The target is a putative pterin-4-alpha-carbinolamine dehydratase from Pseudomonadota: MTTTTPSSMLPKKDWSRESRRALSPTEVVAQLGLLPGWRLAGDGADVAIEKSFTFANYHETMAFVNAVAFIAHVQDHHPDLSVHYGRCTVRLNTHDVGGISATDVECATRIDALLLLQAA

The starting binder is a 115-residue nanobody: QVQLQESGGGLVQAGGSLRLSCAVSGISVSTHNMYWYRQAPGKQRELVAIITKGGRLYYADSAKGRFTISRDNTKNTVYLQMDNLKPEDTAVYYCNAWDKDPEYWGQGTQVTVSS

Backbone model:
Amino acid sequence: MTTTTPSSMLPKKDWSRESRRALSPTEVVAQLGLLPGWRLAGDGADVAIEKSFTFANYHETMAFVNAVAFIAHVQDHHPDLSVHYGRCTVRLNTHDVGGISATDVECATRIDALLLLQAA
Amino acid sequence: QVQLQESGGGLVQAGGSLRLSCAVSGISVSTHNMYWYRQAPGKQRELVAIITKGGRLYYADSAKGRFTISRDNTKNTVYLQMDNLKPEDTAVYYCNAWDKDPEYWGQGTQVTVSS
Repeated sequence: MTTTTPSSMLPKKDWSRESRRALSPTEVVAQLGLLPGWRLAGDGADVAIEKSFTFANYHETMAFVNAVAFIAHVQDHHPDLSVHYGRCTVRLNTHDVGGISATDVECATRIDALLLLQAA
Repeated sequence: QVQLQESGGGLVQAGGSLRLSCAVSGISVSTHNMYWYRQAPGKQRELVAIITKGGRLYYADSAKGRFTISRDNTKNTVYLQMDNLKPEDTAVYYCNAWDKDPEYWGQGTQVTVSS
């Protein structure tokens, strides 16, 4: 059951009833196979999934950055972003579990879906 | 200039073994995450195994228990030991290196498993 307060215009996903864990190595490979262009980055507790997105200019890049911020808010899960004139690199991990979790995969999926909005 | 050169492919009977090598120059195998991918005719390229720069190992379900990725830092080479091979393992196998852009690919080596 999702509870929304009257003051919130952007409800967030409630992870409080989830037992989050680091995905096993095999699970990570399976998920990367479903996520075009996402790659394993870093190592150990800092291991993450990462993808670079390229754009024609800074305005397009920042529009993407703002859309990612919306997803991060809704998912209550915030990637690390590296932003340049025509490129944004998105890096996701779950610090609390010292690895990659299902939350990172869901965020990656929603971020990729931003690129499909123009096709719809 | 970075180069990845795969070798060790060939024709082998089901149940047999092959060891693929990826000889690397221009970068160190210890500073990049190293990948094996494969692509069968008419199929999408799929990830098989990863060895991270810190030595952590990741395997696809189809490879786990049969394939072993490893590396030799002194030879700057990554290996894929493939045991108990099945006809479904028939594919071109590619070595890939990535730490940050750009990523690097080899040309691939053919593995054919006959029944």

The site has a mostly nonpolar patch, where the target's helical Pro25, Val28, Val29 and Leu32 meet Leu40 on a strand. Around it are charged target residues, including Arg39 on that strand and Asp43 in the following loop. Numbering runs sequentially along each chain, with no antibody scheme. All structures and outcomes here are computed, and none has been confirmed by experiment.

The first round puts serine in place of Gly54 in the binder's CDR2, where the backbone hydrogen bonds to target Asp43. Set against the starting design, the variant is predicted to bind better. Ser54 keeps the backbone bond and adds one from its side chain to the same aspartate. A small hydroxyl is a natural partner for a carboxylate, which probably explains the gain. This becomes the working design.

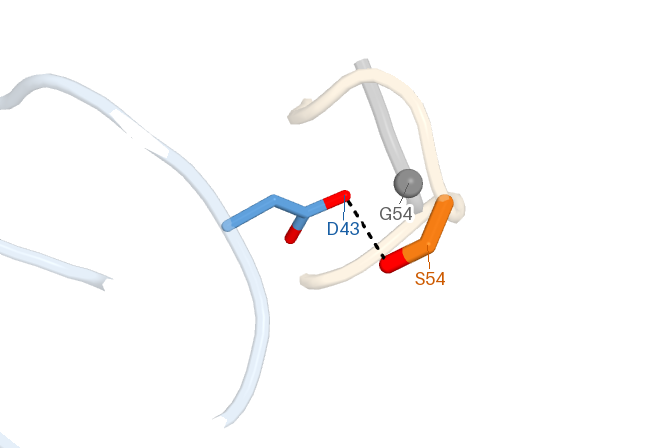
Serine in place of Gly54 beside target Asp43, with the old residue gray, the new one orange and the target blue. Throughout, dashed lines are the polar contacts of just the one model drawn; the text follows the consensus of the predictions, so the two can differ.

Next come glutamate in place of Thr52, asparagine in place of Ser54, glutamate in place of Trp98 and tyrosine in place of Asp101. Thr52 and Ser54 hydrogen bond to target Asp43, Trp98 lies against target Arg39 and Glu50, and Asp101 pairs with target Arg87. By the model's reckoning, this is a far weaker binder than the working design. It has no reliable pose to inspect, but I suspect repulsion, since both new glutamates would sit near target carboxylates.

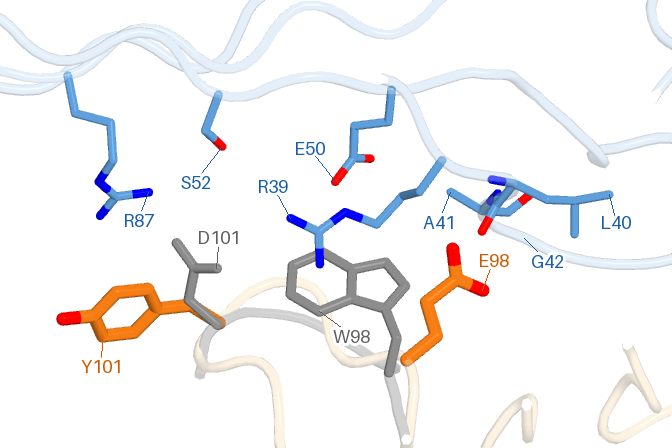
Glutamate in place of Trp98 and tyrosine in place of Asp101, overlaid on the earlier pose near target Arg39, Glu50 and Arg87.

The third round tries isoleucine in place of the binder's Val29, which has no steady contact, and tyrosine in place of Trp98, the CDR3 ring against target Arg39 and Glu50. I'd call the pair a predicted winner, and both carry forward. Tyr98 rests on target Arg39, Ala41 and Glu50 and hydrogen bonds to that glutamate, while Ile29 finds no partner. The new bond is a plausible cause, though the replacements aren't tested separately.

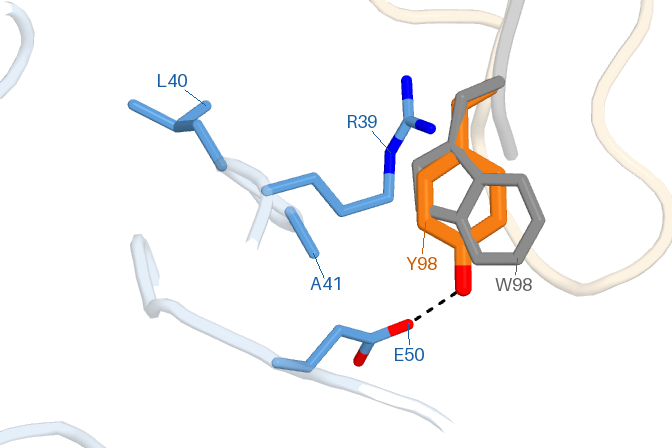
Tyrosine in place of Trp98, with target Arg39, Ala41 and Glu50.

Now histidine goes in place of each of Thr52, Arg56 and Asp101, and valine in place of Tyr58. Thr52 bonds to target Asp43, Arg56 grazes that loop, Asp101 bonds to target Ser52, and Tyr58 covers target Pro25, Val28, Val29 and Leu40. Compared with the working design, predicted binding is far inferior. The model cannot place the binder with confidence. Valine may be too short to span the nonpolar patch, but any of the histidines could contribute.

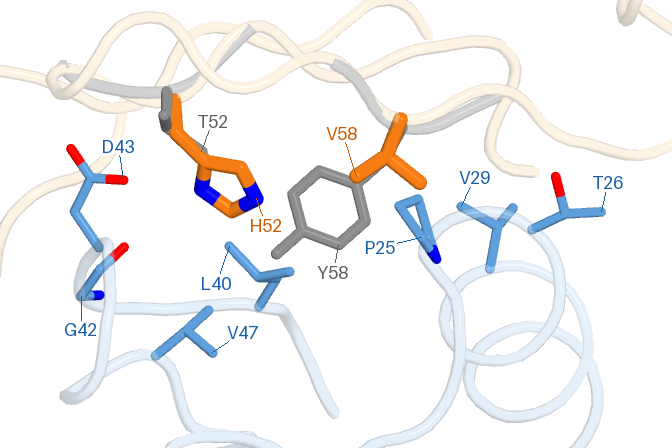
Valine in place of Tyr58 and histidine in place of Thr52, overlaid on the earlier pose near target Pro25, Val29, Leu40 and Asp43.

The next pair is alanine in place of Leu57, which brushes target Pro25, and glycine in place of Lys100, which has no lasting contact. The model rates this a weaker binder. Ala57 still brushes the proline, Gly100 just reaches target Glu50, and binder Tyr37 gains a hydrogen bond to target Arg39. These contacts don't explain the decline.

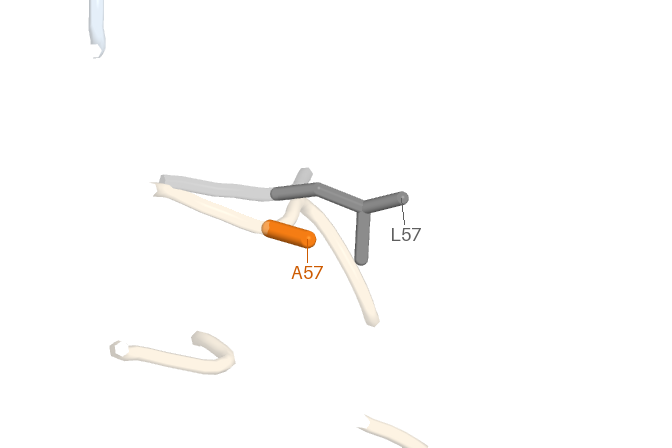
Alanine in place of Leu57, with no target residue close enough to draw.

Round six puts aspartate in place of Asn96 and asparagine in place of Asp101, which hydrogen bond to target Arg39 and Ser52 respectively. I'd call this a loser for predicted binding. Asn101 keeps its bond, but Asp96 hardly meets the arginine despite its opposite charge. Moving the negative charge along CDR3 apparently costs a hydrogen bond without buying a salt bridge.

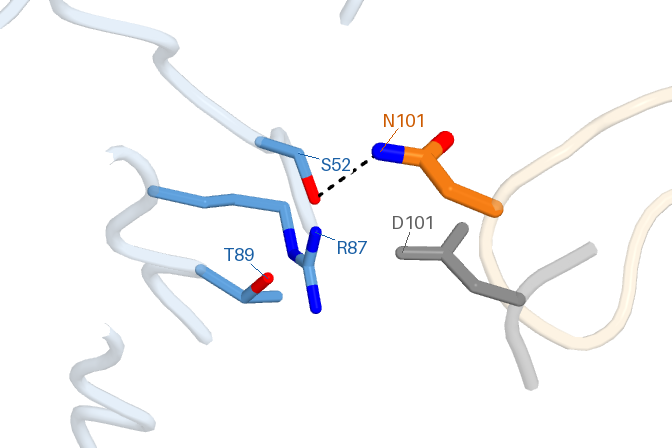
Asparagine in place of Asp101, with target Ser52, Arg87 and Thr89.

Back in CDR2, isoleucine goes in place of Leu57, at the edge of target Pro25, and arginine in place of Tyr58, the ring on the nonpolar patch. Against the working design, computed binding is much poorer, and no trustworthy pose emerges. Burying a charge among valines and leucine is usually expensive, so arginine is my main suspect.

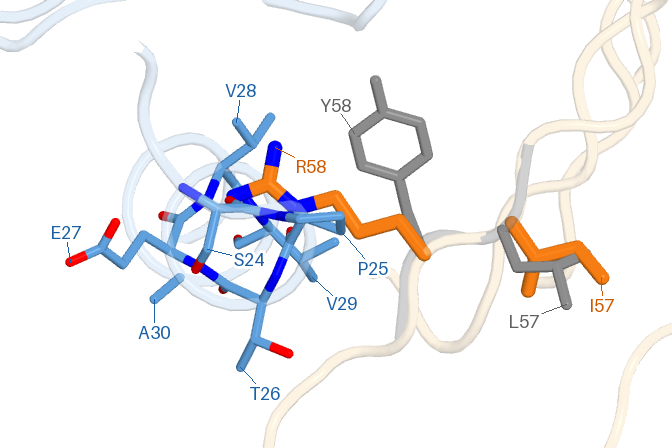
Arginine in place of Tyr58 and isoleucine in place of Leu57, overlaid on the earlier pose near target Pro25, Val28 and Val29.

Round eight combines asparagine in place of Thr31, phenylalanine in place of Tyr98, tyrosine in place of Asp99 and arginine in place of Pro102. Of the old residues, only Tyr98 has steady contacts, with target Arg39, Ala41 and Glu50. By the model's reckoning this is a stronger binder, so all four join the working design.

Phe98 has no hydroxyl for target Glu50 and lies instead against target Gly37 and Arg39, while the other three still lack steady partners. Binder Leu47 gains contact with target Leu32 and Gly33, binder Asn33 switches its hydrogen bond from the backbone of target Gly42 to that of Leu40, and binder Thr52 lets go of target Asp43. Closer seating against the helix may outweigh the lost polar contacts, but no single replacement can take the credit.

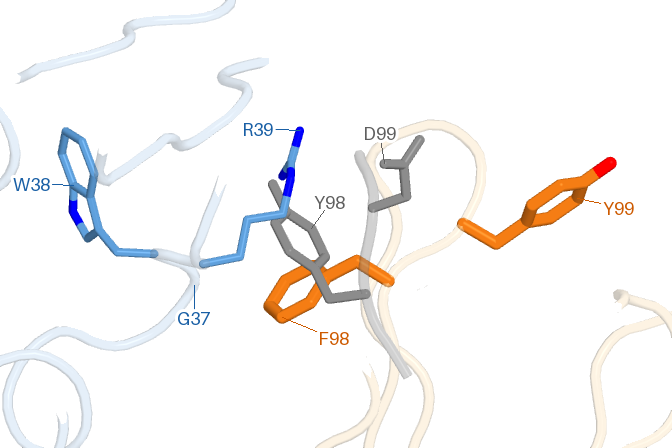
Phenylalanine in place of Tyr98 and tyrosine in place of Asp99 near target Gly37, Trp38 and Arg39, with the old binder overlaid on the new pose.

Then come glycine in place of Arg56, glutamate in place of Tyr58, phenylalanine in place of Tyr59 and tyrosine in place of Phe98. Arg56 now forms a salt bridge with target Asp43, Tyr58 covers the patch, Tyr59 skims the helix, and Phe98 meets target Gly37 and Arg39. I'd call this a heavy loser in the prediction. The pose is uncertain, but removing a salt bridge while putting a carboxylate on nonpolar surface would plausibly hurt twice.

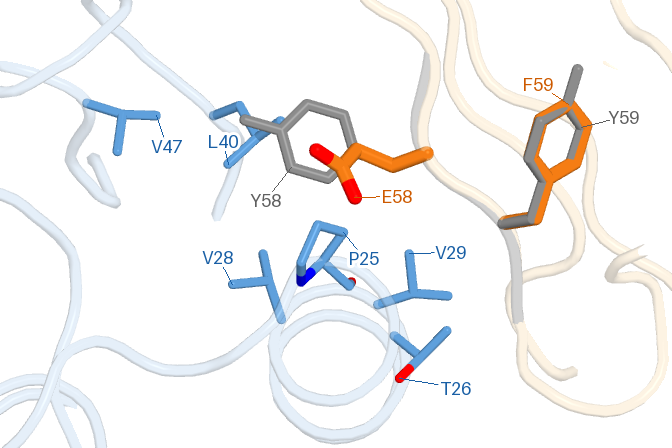
Glutamate in place of Tyr58 and phenylalanine in place of Tyr59, overlaid on the earlier pose near target Pro25, Val29 and Leu40.

Round ten puts isoleucine in place of Tyr35, which hydrogen bonds to the backbone of target Leu40. Set against the working design, its modelled binding is far inferior. This replacement alone leaves the model without a dependable pose. Isoleucine has neither tyrosine's reach nor its hydroxyl, which suggests that the link to the strand is an anchor.

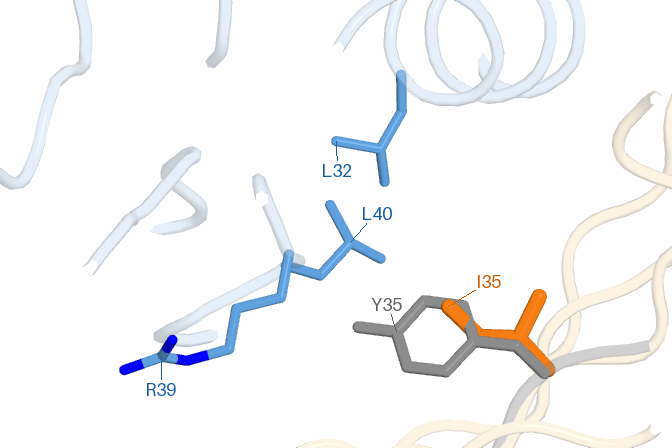
Isoleucine in place of Tyr35, overlaid on the earlier pose near target Leu32, Arg39 and Leu40.

The binder next takes valine in place of Ile29, tyrosine in place of Phe98, tryptophan in place of Tyr99 and glycine in place of Asp101. Ile29 and Tyr99 have no steady contacts, Phe98 sits on target Gly37 and Arg39, and Asp101 forms salt bridges with target Arg39 and Arg87 and a hydrogen bond with target Ser52. The model reckons this a weaker binder. Tyr98 regains its bond to target Glu50, but Gly101 loses both salt bridges and the hydrogen bond, and binder Leu47 leaves target Leu32 and Gly33. Both the missing carboxylate and the looser helix contact could matter.

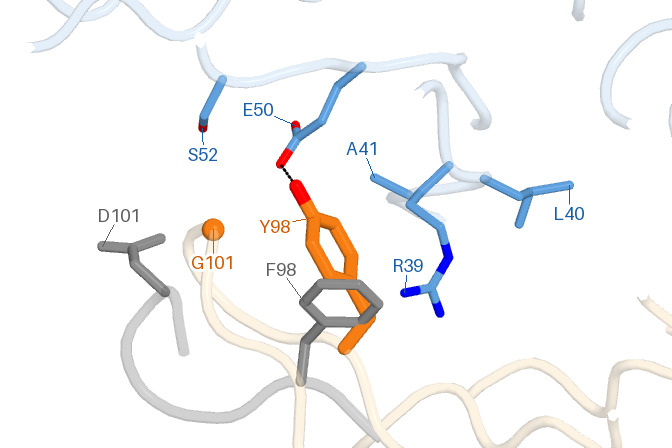
Tyrosine in place of Phe98 and glycine in place of Asp101 near target Arg39, Glu50 and Ser52, with the old binder overlaid on the new pose.

Round twelve has alanine in place of Asn33, which bonds to the backbone of target Leu40, and phenylalanine in place of Tyr58 on the patch. I'd call the combination a predicted loser. Phe58 touches the same target residues as tyrosine did, whereas Ala33 has no steady contact. That points toward the lost backbone bond, without excluding a role for the tyrosine hydroxyl.

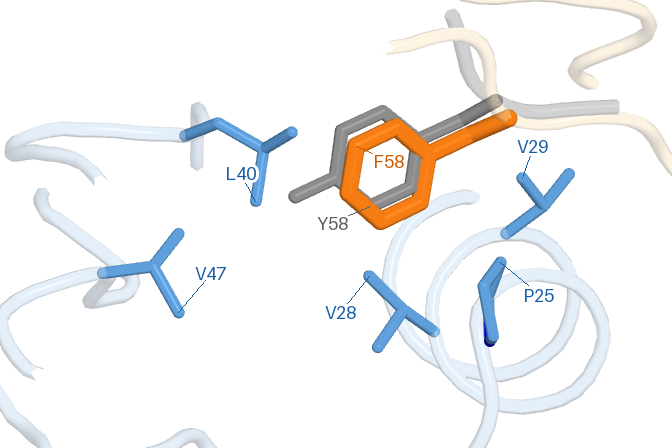
Phenylalanine in place of Tyr58, with target Pro25, Val28, Val29 and Leu40.

Glutamate in place of Phe98 then changes the residue lying on target Gly37 and Arg39. Compared with the working design, predicted binding is inferior. Glu98 touches the arginine without forming a salt bridge and loses the glycine, and binder Leu47 comes off target Gly33. A flat ring seems to suit this spot better than an opposite charge does.

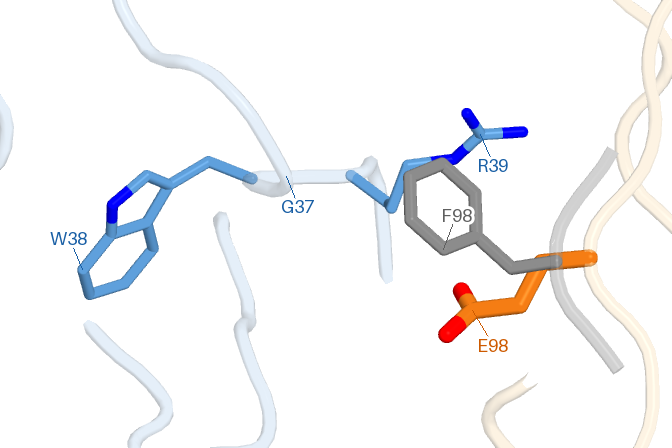
Glutamate in place of Phe98, with target Gly37, Trp38 and Arg39.

In CDR1, serine goes in place of Asn31, which has no steady target contact. By the model's reckoning, the variant binds about as well as the working design. Ser31 finds no partner either, so the choice between these small polar residues probably matters little. Asn31 stays.

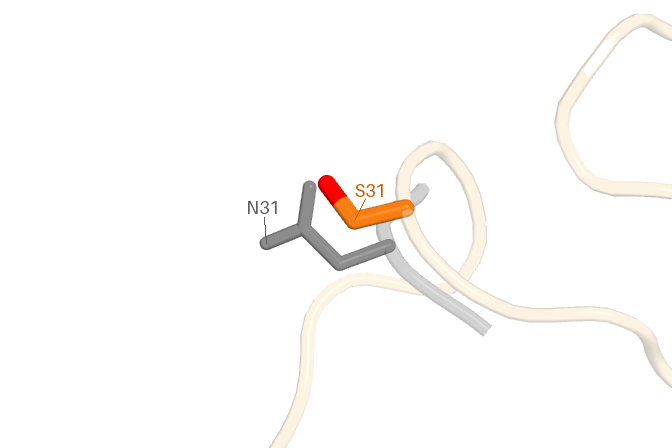
Serine in place of Asn31, with no target residue near enough to show.

Round fifteen brings serine in place of Asn33, alanine in place of Ile50, phenylalanine in place of Tyr58 and asparagine in place of Tyr59. The first three all contact target Leu40, and Tyr59 skims the helix. I'd call this a predicted loser by a wide margin. The pose shifts, with Ser33 and Ala50 scarcely reaching the target and Phe58 trading target Val29 for Val47. Binder Leu47 leaves target Leu32 and Gly33 and meets target Leu40. Shrinking side chains around that leucine may leave a gap that the binder fills at the expense of its helix contacts.

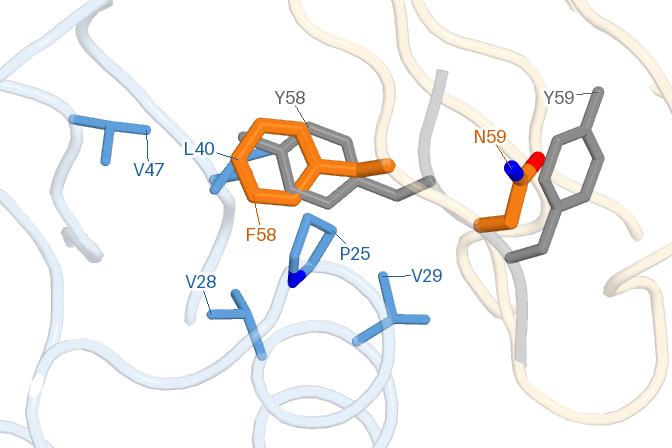
Phenylalanine in place of Tyr58 and asparagine in place of Tyr59, with target Pro25, Val29, Leu40 and Val47.

Next is asparagine in place of Tyr58, the ring over target Pro25, Val28, Val29 and Leu40. Against the working design, computed binding is far poorer, and the model finds no convincing placement. With nothing else changed, the loss belongs to this position. A short polar amide presumably cannot cover the patch as a ring does.

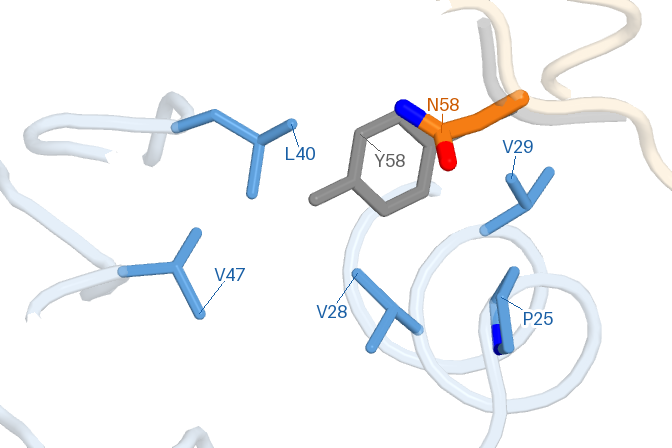
Asparagine in place of Tyr58, overlaid on the earlier pose near target Pro25, Val28, Val29 and Leu40.

Round seventeen puts leucine in place of Glu103, a CDR3 residue that grazes target Gly37. The model rates this a much weaker binder. Leu103 settles against target Arg39, while binder Asp101 loses its salt bridge to that arginine. Binder Phe98 and Leu47 also lose target Gly37 and Gly33, respectively. Glu103 pairs with the same arginine in the starting design, so its charge may still help from a distance, or leucine may disturb the arginine's position. A residue with little direct contact isn't necessarily free to change.

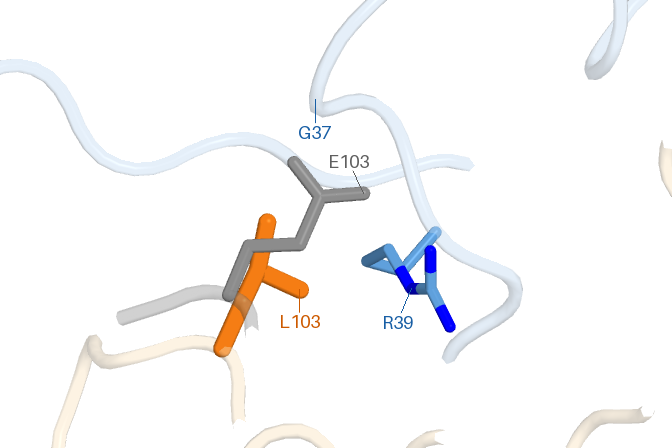
Leucine in place of Glu103, with target Gly37 and Arg39.

Lysine in place of Tyr35 and phenylalanine in place of Tyr58 follow, changing a hydrogen bond partner of target Leu40 and the ring on the patch. I'd call this a big loser for predicted binding. Lys35 makes no steady contact, Phe58 loses target Val29, and binder Asn33 moves its bond from target Leu40 to Gly42. Binder Thr52 and Lys53 pick up target Asp43, apparently without making up for the two lost bonds to the strand.

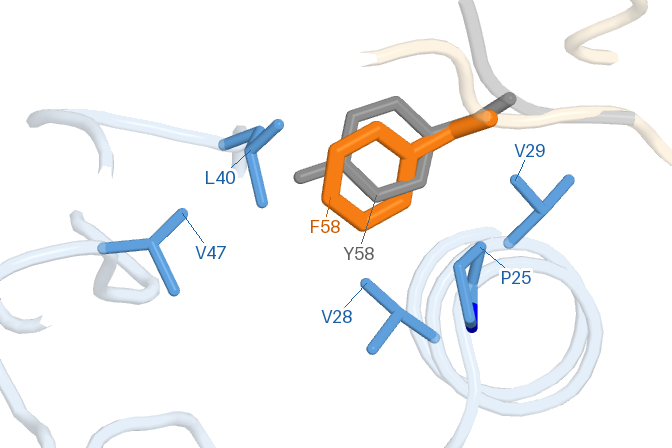
Phenylalanine in place of Tyr58, beside target Pro25, Val28, Val29 and Leu40.

Round nineteen has proline in place of Tyr35, glutamate in place of Thr52, lysine in place of Arg56 and histidine in place of Tyr58. Tyr35 bonds to target Leu40, Thr52 brushes it, Arg56 pairs with target Asp43, and Tyr58 covers the patch. Set against the working design, modelled binding is far inferior, with no reliable pose. Blame can't be divided, but the result fits the earlier single replacements of each tyrosine.

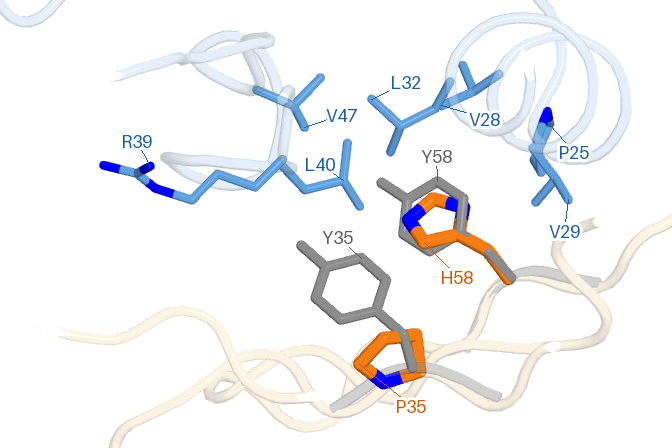
Histidine in place of Tyr58 and proline in place of Tyr35, overlaid on the earlier pose near target Val29, Leu32, Arg39 and Leu40.

The best design overall is the one from round eight, predicted to bind far better than the start. It differs by Ile29, Asn31, Ser54, Phe98, Tyr99 and Arg102, and its interface is modelled with confidence.

Its sequence is: QVQLQESGGGLVQAGGSLRLSCAVSGISISNHNMYWYRQAPGKQRELVAIITKSGRLYYADSAKGRFTISRDNTKNTVYLQMDNLKPEDTAVYYCNAFYKDREYWGQGTQVTVSS

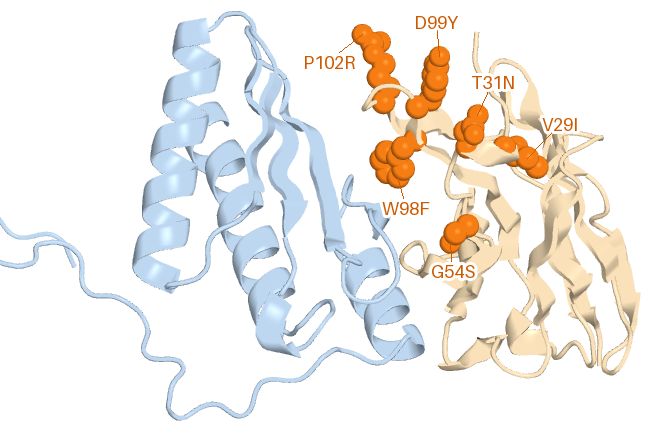
The final complex, with the target pale blue, the binder pale orange and side chains that differ from the start as orange spheres.

For this target, the predictions favor an aromatic ring at binder position 58 over the nonpolar patch, and Tyr35 reaching the backbone of target Leu40. Single replacements support both tyrosines. Around them, the favored binder has Asn33 bonding to the same backbone, with hydrophobic Ile50 on that leucine and Leu47 on the helix, though the evidence for these is less direct.

At the edges, the predictions favor a small hydroxyl at binder position 54 beside target Asp43, which binder Arg56 also engages. Near target Arg39, they favor a ring at 98 and acidic side chains at 101 and 103, with Asp101 also reaching target Arg87 and Ser52. On that basis I'd avoid small or charged residues at 58, replacing Tyr35, trimming the side chains around target Leu40, glutamate at 98, and removing either CDR3 carboxylate.